A tryptophan is the most distinctive feature of this site: one broad aromatic side chain on a strand, with two glutamates following close behind it in the sequence. Around it the surface mixes two characters. Leucines, a methionine and valines offer oily ground, while several aspartates and glutamates bring negative charge. A binder here has to satisfy both.

The target is a BrnT family toxin from Acidobacteriaceae, the toxin half of a bacterial toxin–antitoxin pair. The binder is a nanobody, a single antibody domain that makes its contacts here through three loops, CDR1, CDR2 and CDR3. Every structure and every binding effect described here comes from computation, not from an experiment.

Target sequence: MFDWDEANISHIARHDITPEEAEHVLLNDPLELMVQIHGDEERVLHVGATKALRYLVVLTTWREERLRVVTAYEAPRALRLKYIQGQRRQ
Starting nanobody: QVQLQESGGGLVMTGGSLRLSCAVSGRTYSLSRLAWFRQAPGKEREFVSGMNGLSGKTYSADSVKDRFTISRDKTKNTVYLQMNSLKPEDTAVYYCAAARYFLGFGYGDPNLYDYWGQGTQVTVSS

A model of the two together, with the target as the first chain:
């Protein structure tokens, strides 16, 4: 399902984020905020929480049938609040 | 590009069961949300049941929560709606819907879905 390699694992490690944390965000009702076009690639920006209530942005793209995390970082306050408010309306 | 086609509708007695199918073709692996909606004559289209395309978590409208179950067979690219304990008020055209991106919250807004089937009629008689 997920497409992990040394490149993207080490990239998100710069922000002290593990693959397990990024996967938890993606699998637990993230807010999909926007689609970015990068060349011929579509990237989807997600906001959500880890198990420890750490709020992350996770940017993904599909590579065939595998979901690749392009980058992940701590969510800015505005996006964190948008996610929290959206969950209350569910 | 994604195409949806429903099947399995028909006439059923009150208390009976039906299983609807939605064949999904095209680029199916990137669908963010899958859902069933229904529309009775003279009423607006309403949410029935939905599923997160990645996690497989499901959600159902309160009116059907204990009676209807959405499910998916990824190998056949088919979404199902198992309908039990059917009532006359379940009579409607049932639509399968999908979205590649779900830029919002809540499964109940039909405007967030990009792809729709043609619908299948379910008629529940007393």
């Amino acid at each position: 399902m997920f497409d992990w390699d040394e490149a993207n694992i080490s990239h998100i490690a710069r922000h002290d984020i593990t693959p397990e944390e990024a996967e938890h965000v993606l699998l637990n009702d993230p807010l999909e905020l926007m689609v970015q076009i990068h060349g011929d690639e579509e990237r989807v920006l997600h906001v959500g929480a880890t198990k420890a209530l750490r709020y992350l942005v996770v940017l993904t793209t599909w590579r065939e049938e595998r979901l690749r995390v392009v980058t992940a970082y701590e969510a800015p306050r505005a996006l964190r609040l948008k996610y929290i408010q959206g969950q209350r309306r569910q | 590009q994604v195409q949806l086609q429903e099947s399995g509708g028909g006439l059923v007695m009150t208390g009976g069961s039906l299983r609807l199918s939605c064949a999904v073709s095209g680029r199916t692996y990137s669908l963010s949300r899958l859902a069933w909606f229904r529309q009775a004559p003279g009423k607006e289209r309403e949410f029935v049941s939905g599923m997160n395309g990645l996690s497989g978590k499901t959600y159902s409208a309160d009116s059907v929560k204990d009676r209807f179950t959405i499910s998916r067979d990824k190998t056949k690219n088919t979404v199902y709606l198992q309908m039990n304990s059917l009532k006359p008020e379940d009579t409607a055209v049932y639509y399968c819907a999908a979205a590649r991106y779900f830029l919002g919250f809540g499964y109940g807004d039909p405007n967030l879905y990009d792809y729709w089937g043609q619908g299948t009629q379910v008629t529940v008689s007393s």

Residues are numbered sequentially along each chain. In the starting model, CDR1 of the binder lies near the target's W62, E64 and E65. CDR2 reaches M1, L26, L27, N28 and D29, and CDR3 runs along the strand residues from L31 to V35, with E42 and V44 beside them. Each variant below is compared with the running best, and its swaps are kept only if it takes over that place.

### Variant 1: positions 30, 34 and 103

The swaps are S30→E and L34→M in CDR1, and L103→F in CDR3. In the starting design, S30 packs against the target's W62, L34 has no lasting contact with the target, and L103 covers E32, L33 and M34.

Computed binding goes up, so all three swaps are carried forward. E30 stays against W62, M34 still makes no lasting contact, and F103 keeps its old neighbours while adding V35. The broader aromatic ring probably covers more of the oily strand, but the three swaps share the credit.

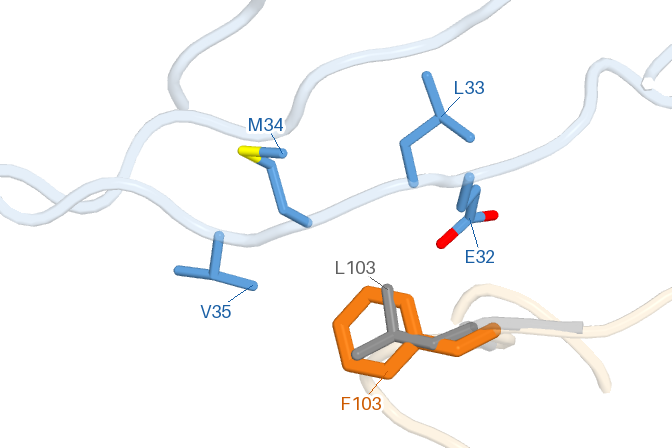
Close-up of L103→F, with the old binder side chain in gray, the new one in orange, and target residues E32, L33, M34 and V35 in blue. The close-ups each come from a single predicted structure, whose polar contacts are dashed; the text goes by what most predictions agree on, which may be fewer bonds.

### Variant 2: positions 103 and 106

Two CDR3 swaps come together: F103→Y and G106→L. F103 packs on the target's E32, L33, M34 and V35, while G106 only grazes Q90.

The pair is predicted to impair binding, and the running best stays. Y103 keeps L33 and M34 but loses E32 and V35, and L106 makes only a glancing contact with R89. Tyrosine's added hydroxyl may sit less comfortably on this oily stretch, though the swap at 106 could also contribute.

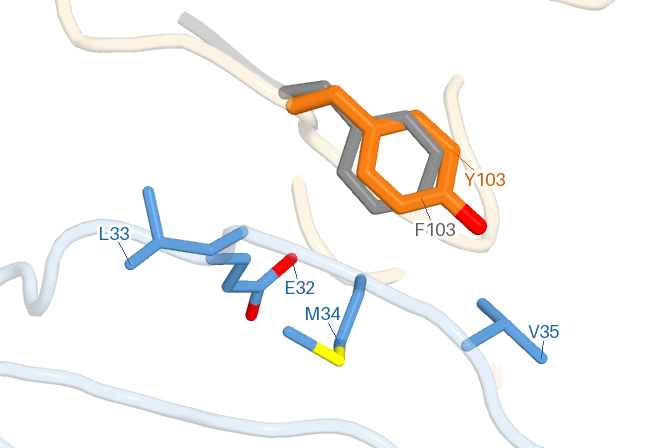
Close-up of F103→Y beside target residues E32, L33, M34 and V35.

### Variant 3: positions 59 and 101

Y59→W in CDR2 is paired with Y101→I in CDR3. Y59 packs on the target's D29 and hydrogen-bonds to it. Y101 does two jobs: it packs on V35 and V44, and it hydrogen-bonds to E42.

Predicted binding is far weaker, so neither swap is kept. W59 still packs on D29 and I101 still covers the two valines, but both hydrogen bonds are gone. Isoleucine has no polar group to offer E42, which may be part of the cost; the pairing leaves the shares unknown.

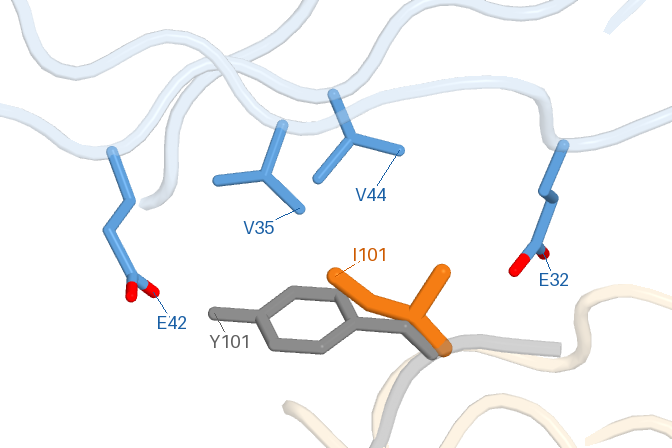
Close-up of Y101→I beside target residues E32, V35, E42 and V44.

### Variant 4: positions 29 and 52

Here Y29→L in CDR1 joins N52→K in CDR2. Y29 packs on the target's W62, E64 and E65 and hydrogen-bonds to the backbone of E64. N52 hydrogen-bonds to D29.

The modelled interface deteriorates badly, and the running best is unchanged. The model cannot place either new side chain with confidence, so there are no new contacts to read. Leucine lacks both the ring and the hydroxyl of tyrosine, a plausible loss beside W62. Lysine's charge should in principle suit D29, yet it does not rescue the pair.

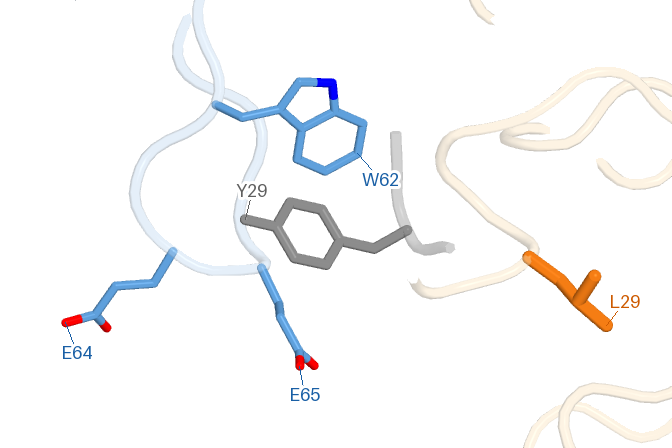
Close-up of Y29→L, laid onto the earlier design's pose, beside target residues W62, E64 and E65.

### Variant 5: positions 57 and 101

K57→E in CDR2 comes with Y101→W in CDR3. K57 hydrogen-bonds to the target's N28; Y101 again packs on V35 and V44 and hydrogen-bonds to E42.

This combination is predicted to destabilize the complex severely, and it is dropped. E57 now sits near D29, negative beside negative. W101 packs on V35, E42 and V44 but without the hydrogen bond, and a salt bridge from the binder's R33 to E32 disappears as well. Charge repulsion at 57 is a likely contributor, not an isolated cause.

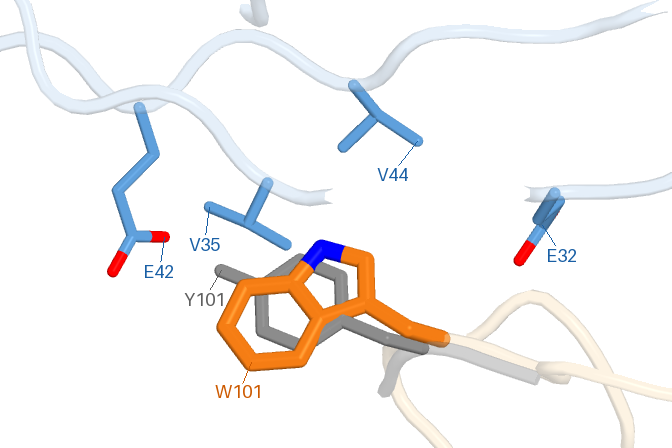
Close-up of Y101→W beside target residues E32, V35, E42 and V44.

### Variant 6: position 33

A single swap, R33→N, tests CDR1. In the running best, R33 forms salt bridges with the target's D29 and E32.

Computed binding goes down by a large margin, and R33 stays. N33 has no reliable placement in the model. With only one swap, the loss belongs to this position: asparagine is polar but uncharged, so it probably cannot replace arginine between two acids.

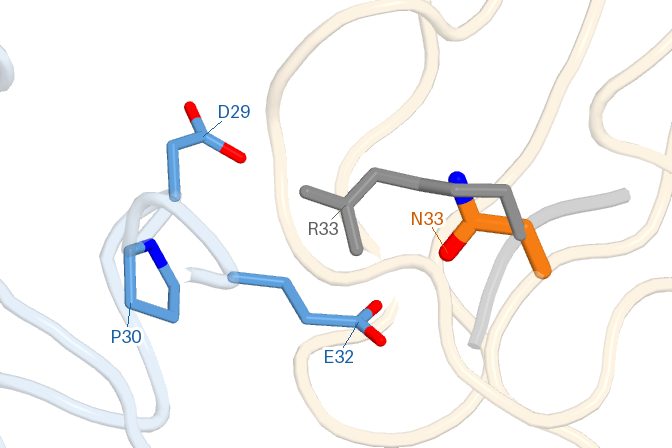
Close-up of R33→N beside target residues D29, P30 and E32.

### Variant 7: position 54

L54→A trims a side chain in CDR2. L54 nestles among the target's M1, L26, L27 and L67, an entirely oily group.

Predicted binding is far weaker, so the leucine remains. The model gives A54 no dependable position. Alanine is also oily but much smaller, and it likely leaves this pocket underfilled.

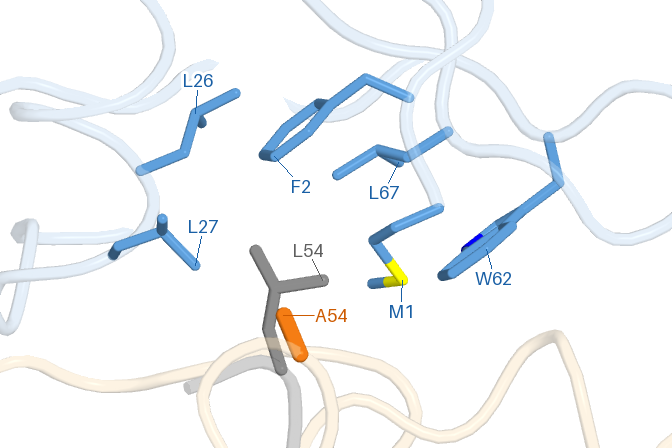
Close-up of L54→A beside target residues M1, F2, L26, L27, W62 and L67.

### Variant 8: position 104

G104→A adds one methyl group in CDR3, right beside F103. G104 makes only a faint contact with the target's L31.

The swap is predicted to improve binding, and A104 joins the running best. Its contacts remain faint, now with L31 and E32, while N52 loses its hydrogen bond to D29. These contacts do not explain the gain. Alanine generally makes a backbone less flexible than glycine does, which might help hold the loop.

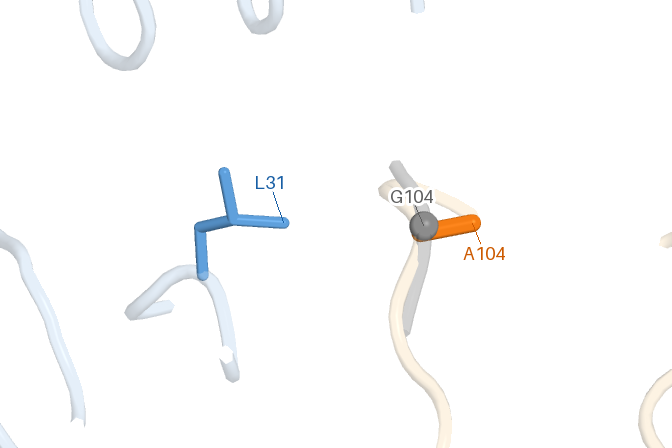
Close-up of G104→A beside target residue L31.

### Variant 9: positions 54 and 100

L54→F in CDR2 is combined with R100→K in CDR3. L54 packs on the target's L26, L27 and L67, and R100 forms a salt bridge with E42.

The modelled interface deteriorates sharply, and both swaps are discarded. Neither new residue can be placed with confidence. Phenylalanine is oily but bulkier than leucine, so it may not fit the same space. Lysine keeps the positive charge, and its own effect cannot be separated here.

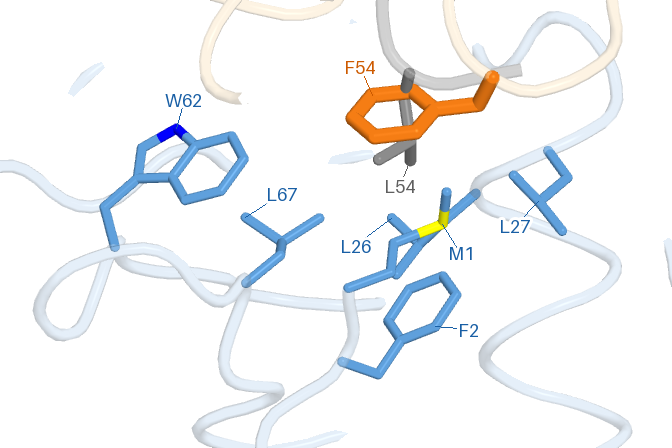
Close-up of L54→F beside target residues M1, F2, L26, L27, W62 and L67.

### Variant 10: positions 30 and 103

Two tryptophans arrive at once: E30→W in CDR1 and F103→W in CDR3. E30 packs on the target's W62, and F103 covers E32, L33, M34 and V35.

Predicted binding is much weaker, leaving the running best as it was. W30 keeps its contact with W62, but W103 merely skims L31 and E32. S32 loses its hydrogen bond to E32, R33 loses its salt bridge to the same residue, and N52 regains its bond to D29. The larger ring at 103 is probably too bulky to settle where phenylalanine does.

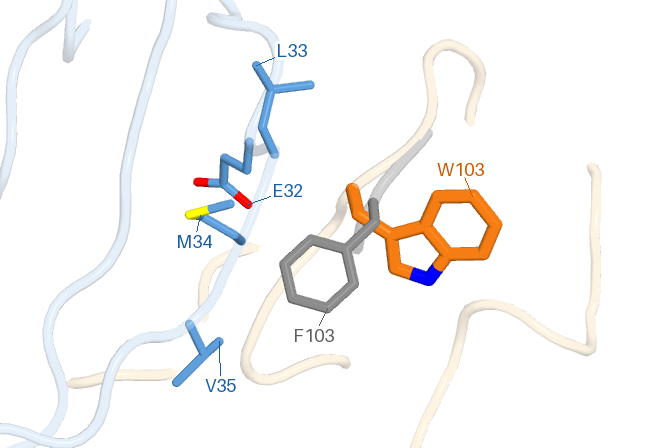
Close-up of F103→W beside target residues E32, L33, M34 and V35.

### Variant 11: positions 59, 101 and 103

This variant carries Y59→V in CDR2 with Y101→K and F103→W in CDR3. Y59 hydrogen-bonds to the target's D29, Y101 joins V35 and V44 to E42, and F103 packs along E32 to V35.

The trio is predicted to destabilize the complex by a wide margin, and none of it is kept. All three new side chains lack a trustworthy pose. Lysine could attract E42, but its charge is a poor match for V35 and V44; how much each swap costs stays open.

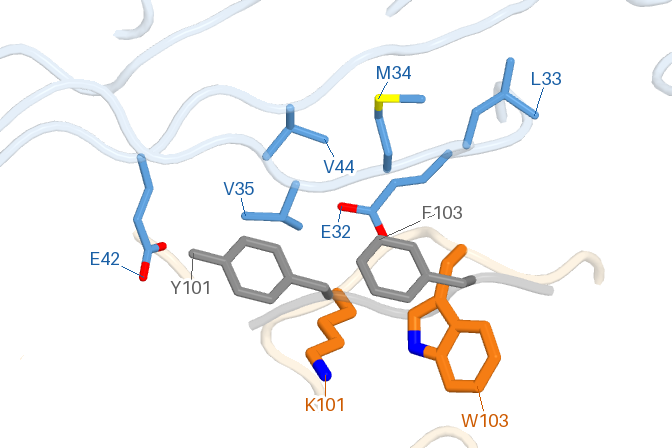
Close-up of Y101→K and F103→W beside target residues E32, L33, M34, V35, E42 and V44.

### Variant 12: positions 29, 33 and 54

The swaps are Y29→F and R33→G in CDR1, and L54→V in CDR2. Y29 packs on the target's W62, E64 and E65 and bonds to the backbone of E64. R33 bridges to E32, and L54 packs on L26, L27 and L67.

Computed binding drops steeply, and the running best holds. No new side chain is placed confidently. Glycine removes the arginine's charge altogether and valine is smaller than leucine, so both are plausible contributors. Y29→F cannot be judged alone.

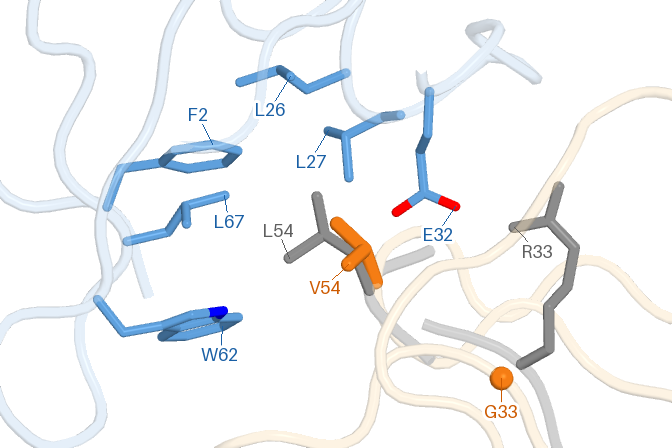
Close-up of R33→G and L54→V, laid onto the earlier design's pose, beside target residues F2, L26, L27, E32, W62 and L67.

### Variant 13: positions 30 and 59

E30→D shortens an acidic side chain in CDR1, while Y59→G removes a whole side chain from CDR2. E30 packs on the target's W62, and Y59 hydrogen-bonds to D29.

The pair is predicted to stabilize the complex, and both swaps are carried forward. D30 still packs on W62, and G59 makes no lasting contact. L54 gains W62 as a neighbour and K57 now packs on N28, but Y29, K57 and R100 lose their polar links to E64, N28 and E42. The contacts do not account clearly for the gain, nor show which swap matters more.

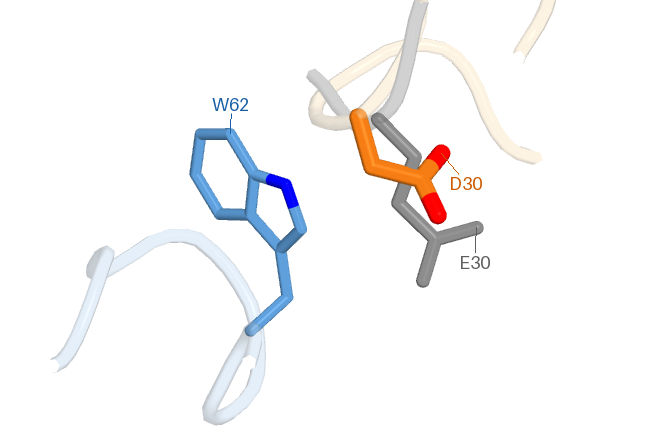
Close-up of E30→D beside target residue W62.

### Variant 14: position 54

L54→I changes the shape of the CDR2 side chain but hardly its size or oiliness. L54 now packs on the target's M1, L26, L27, W62 and L67.

Predicted binding is far weaker, and leucine is retained. I54 has no dependable pose. Since the two residues are equally oily, the likely problem is shape: isoleucine branches closer to the backbone.

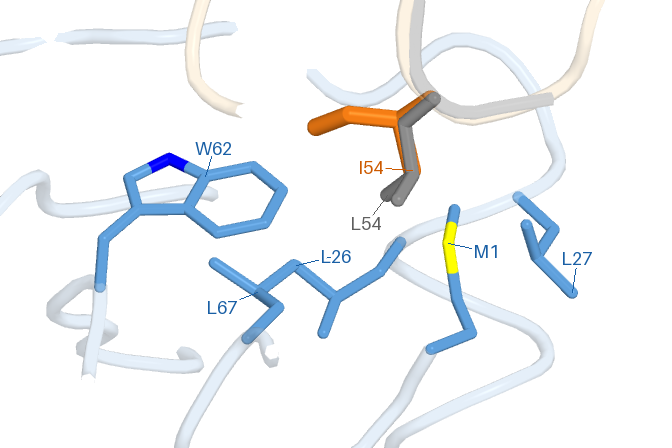
Close-up of L54→I beside target residues M1, L26, L27, W62 and L67.

### Variant 15: position 29

Y29→L returns in CDR1, this time alone. Y29 packs on the target's W62, E64 and E65, without the earlier hydrogen bond.

The swap is predicted to impair binding heavily, so Y29 stays. The model finds no firm placement for L29. Leucine is oily but not aromatic, which suggests that the ring itself matters beside W62.

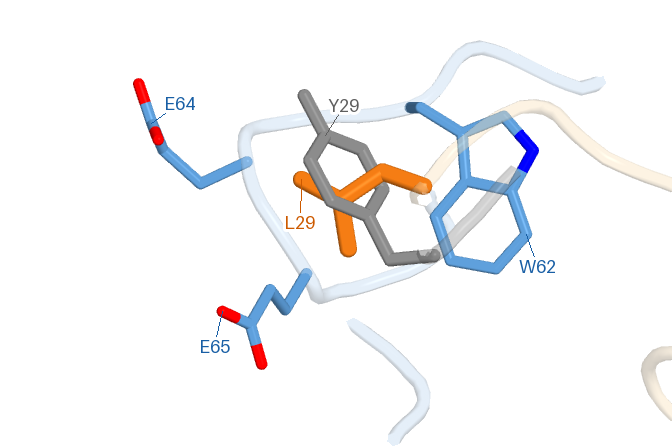
Close-up of Y29→L, laid onto the earlier design's pose, beside target residues W62, E64 and E65.

### Variant 16: position 101

Y101→E puts an acid into CDR3. Y101 packs on the target's V35 and V44 and hydrogen-bonds to E42.

The modelled interface deteriorates greatly, and the swap is rejected. E101 cannot be placed reliably. A negative charge is likely a poor partner for both E42 and the two valines.

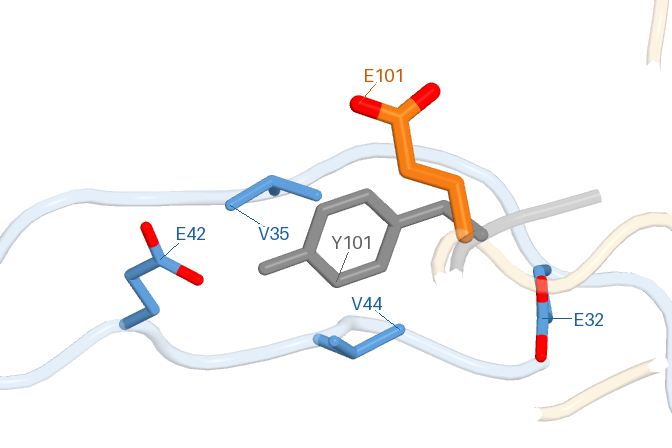
Close-up of Y101→E, laid onto the earlier design's pose, beside target residues E32, V35, E42 and V44.

### The overall best

The overall best is the design from variant 13, carrying D30, M34, G59, F103 and A104. Its predicted binding is far stronger than the starting design's, and its interface is modelled with confidence.

Final nanobody: QVQLQESGGGLVMTGGSLRLSCAVSGRTYDLSRMAWFRQAPGKEREFVSGMNGLSGKTGSADSVKDRFTISRDKTKNTVYLQMNSLKPEDTAVYYCAAARYFFAFGYGDPNLYDYWGQGTQVTVSS

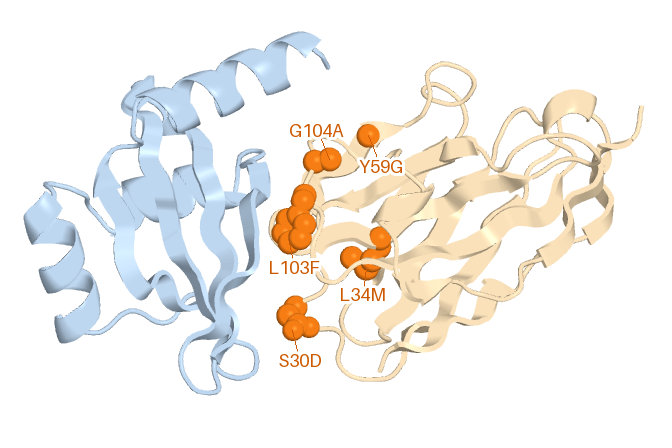
The whole final complex, with the target in pale blue, the binder in pale orange, and the side chains that differ from the start as orange spheres.

### What this target wants from a binder

The predictions favor a binder that fills the oily surface closely and meets the acids with positive or hydrogen-bonding groups. The clearest lessons come from swaps made alone. Position 54 wants leucine against M1, L26, L27, W62 and L67; alanine and isoleucine both fail there. Position 29 wants tyrosine beside W62, E64 and E65, not leucine. Position 101 needs a side chain that can cover V35 and V44 while bonding to E42. Tyrosine does both, and glutamate is a poor substitute.

R33 also looks worth keeping near D29 and E32, since asparagine alone is costly, although the final model shows no steady contact for it. Alanine is favored at 104, for reasons the contacts leave unclear.

Other lessons are tentative because swaps came together. Phenylalanine looks best at 103, along E32 to V35, while tyrosine and tryptophan appear only in weaker combinations. A small acid at 30 and glycine at 59 belong to improving sets. An acid at 57, near D29, is best avoided. F102, whose backbone bonds to E32, and F105, which packs on L31, Y83, G86, Q87 and Q90, also support the final interface, but neither was varied.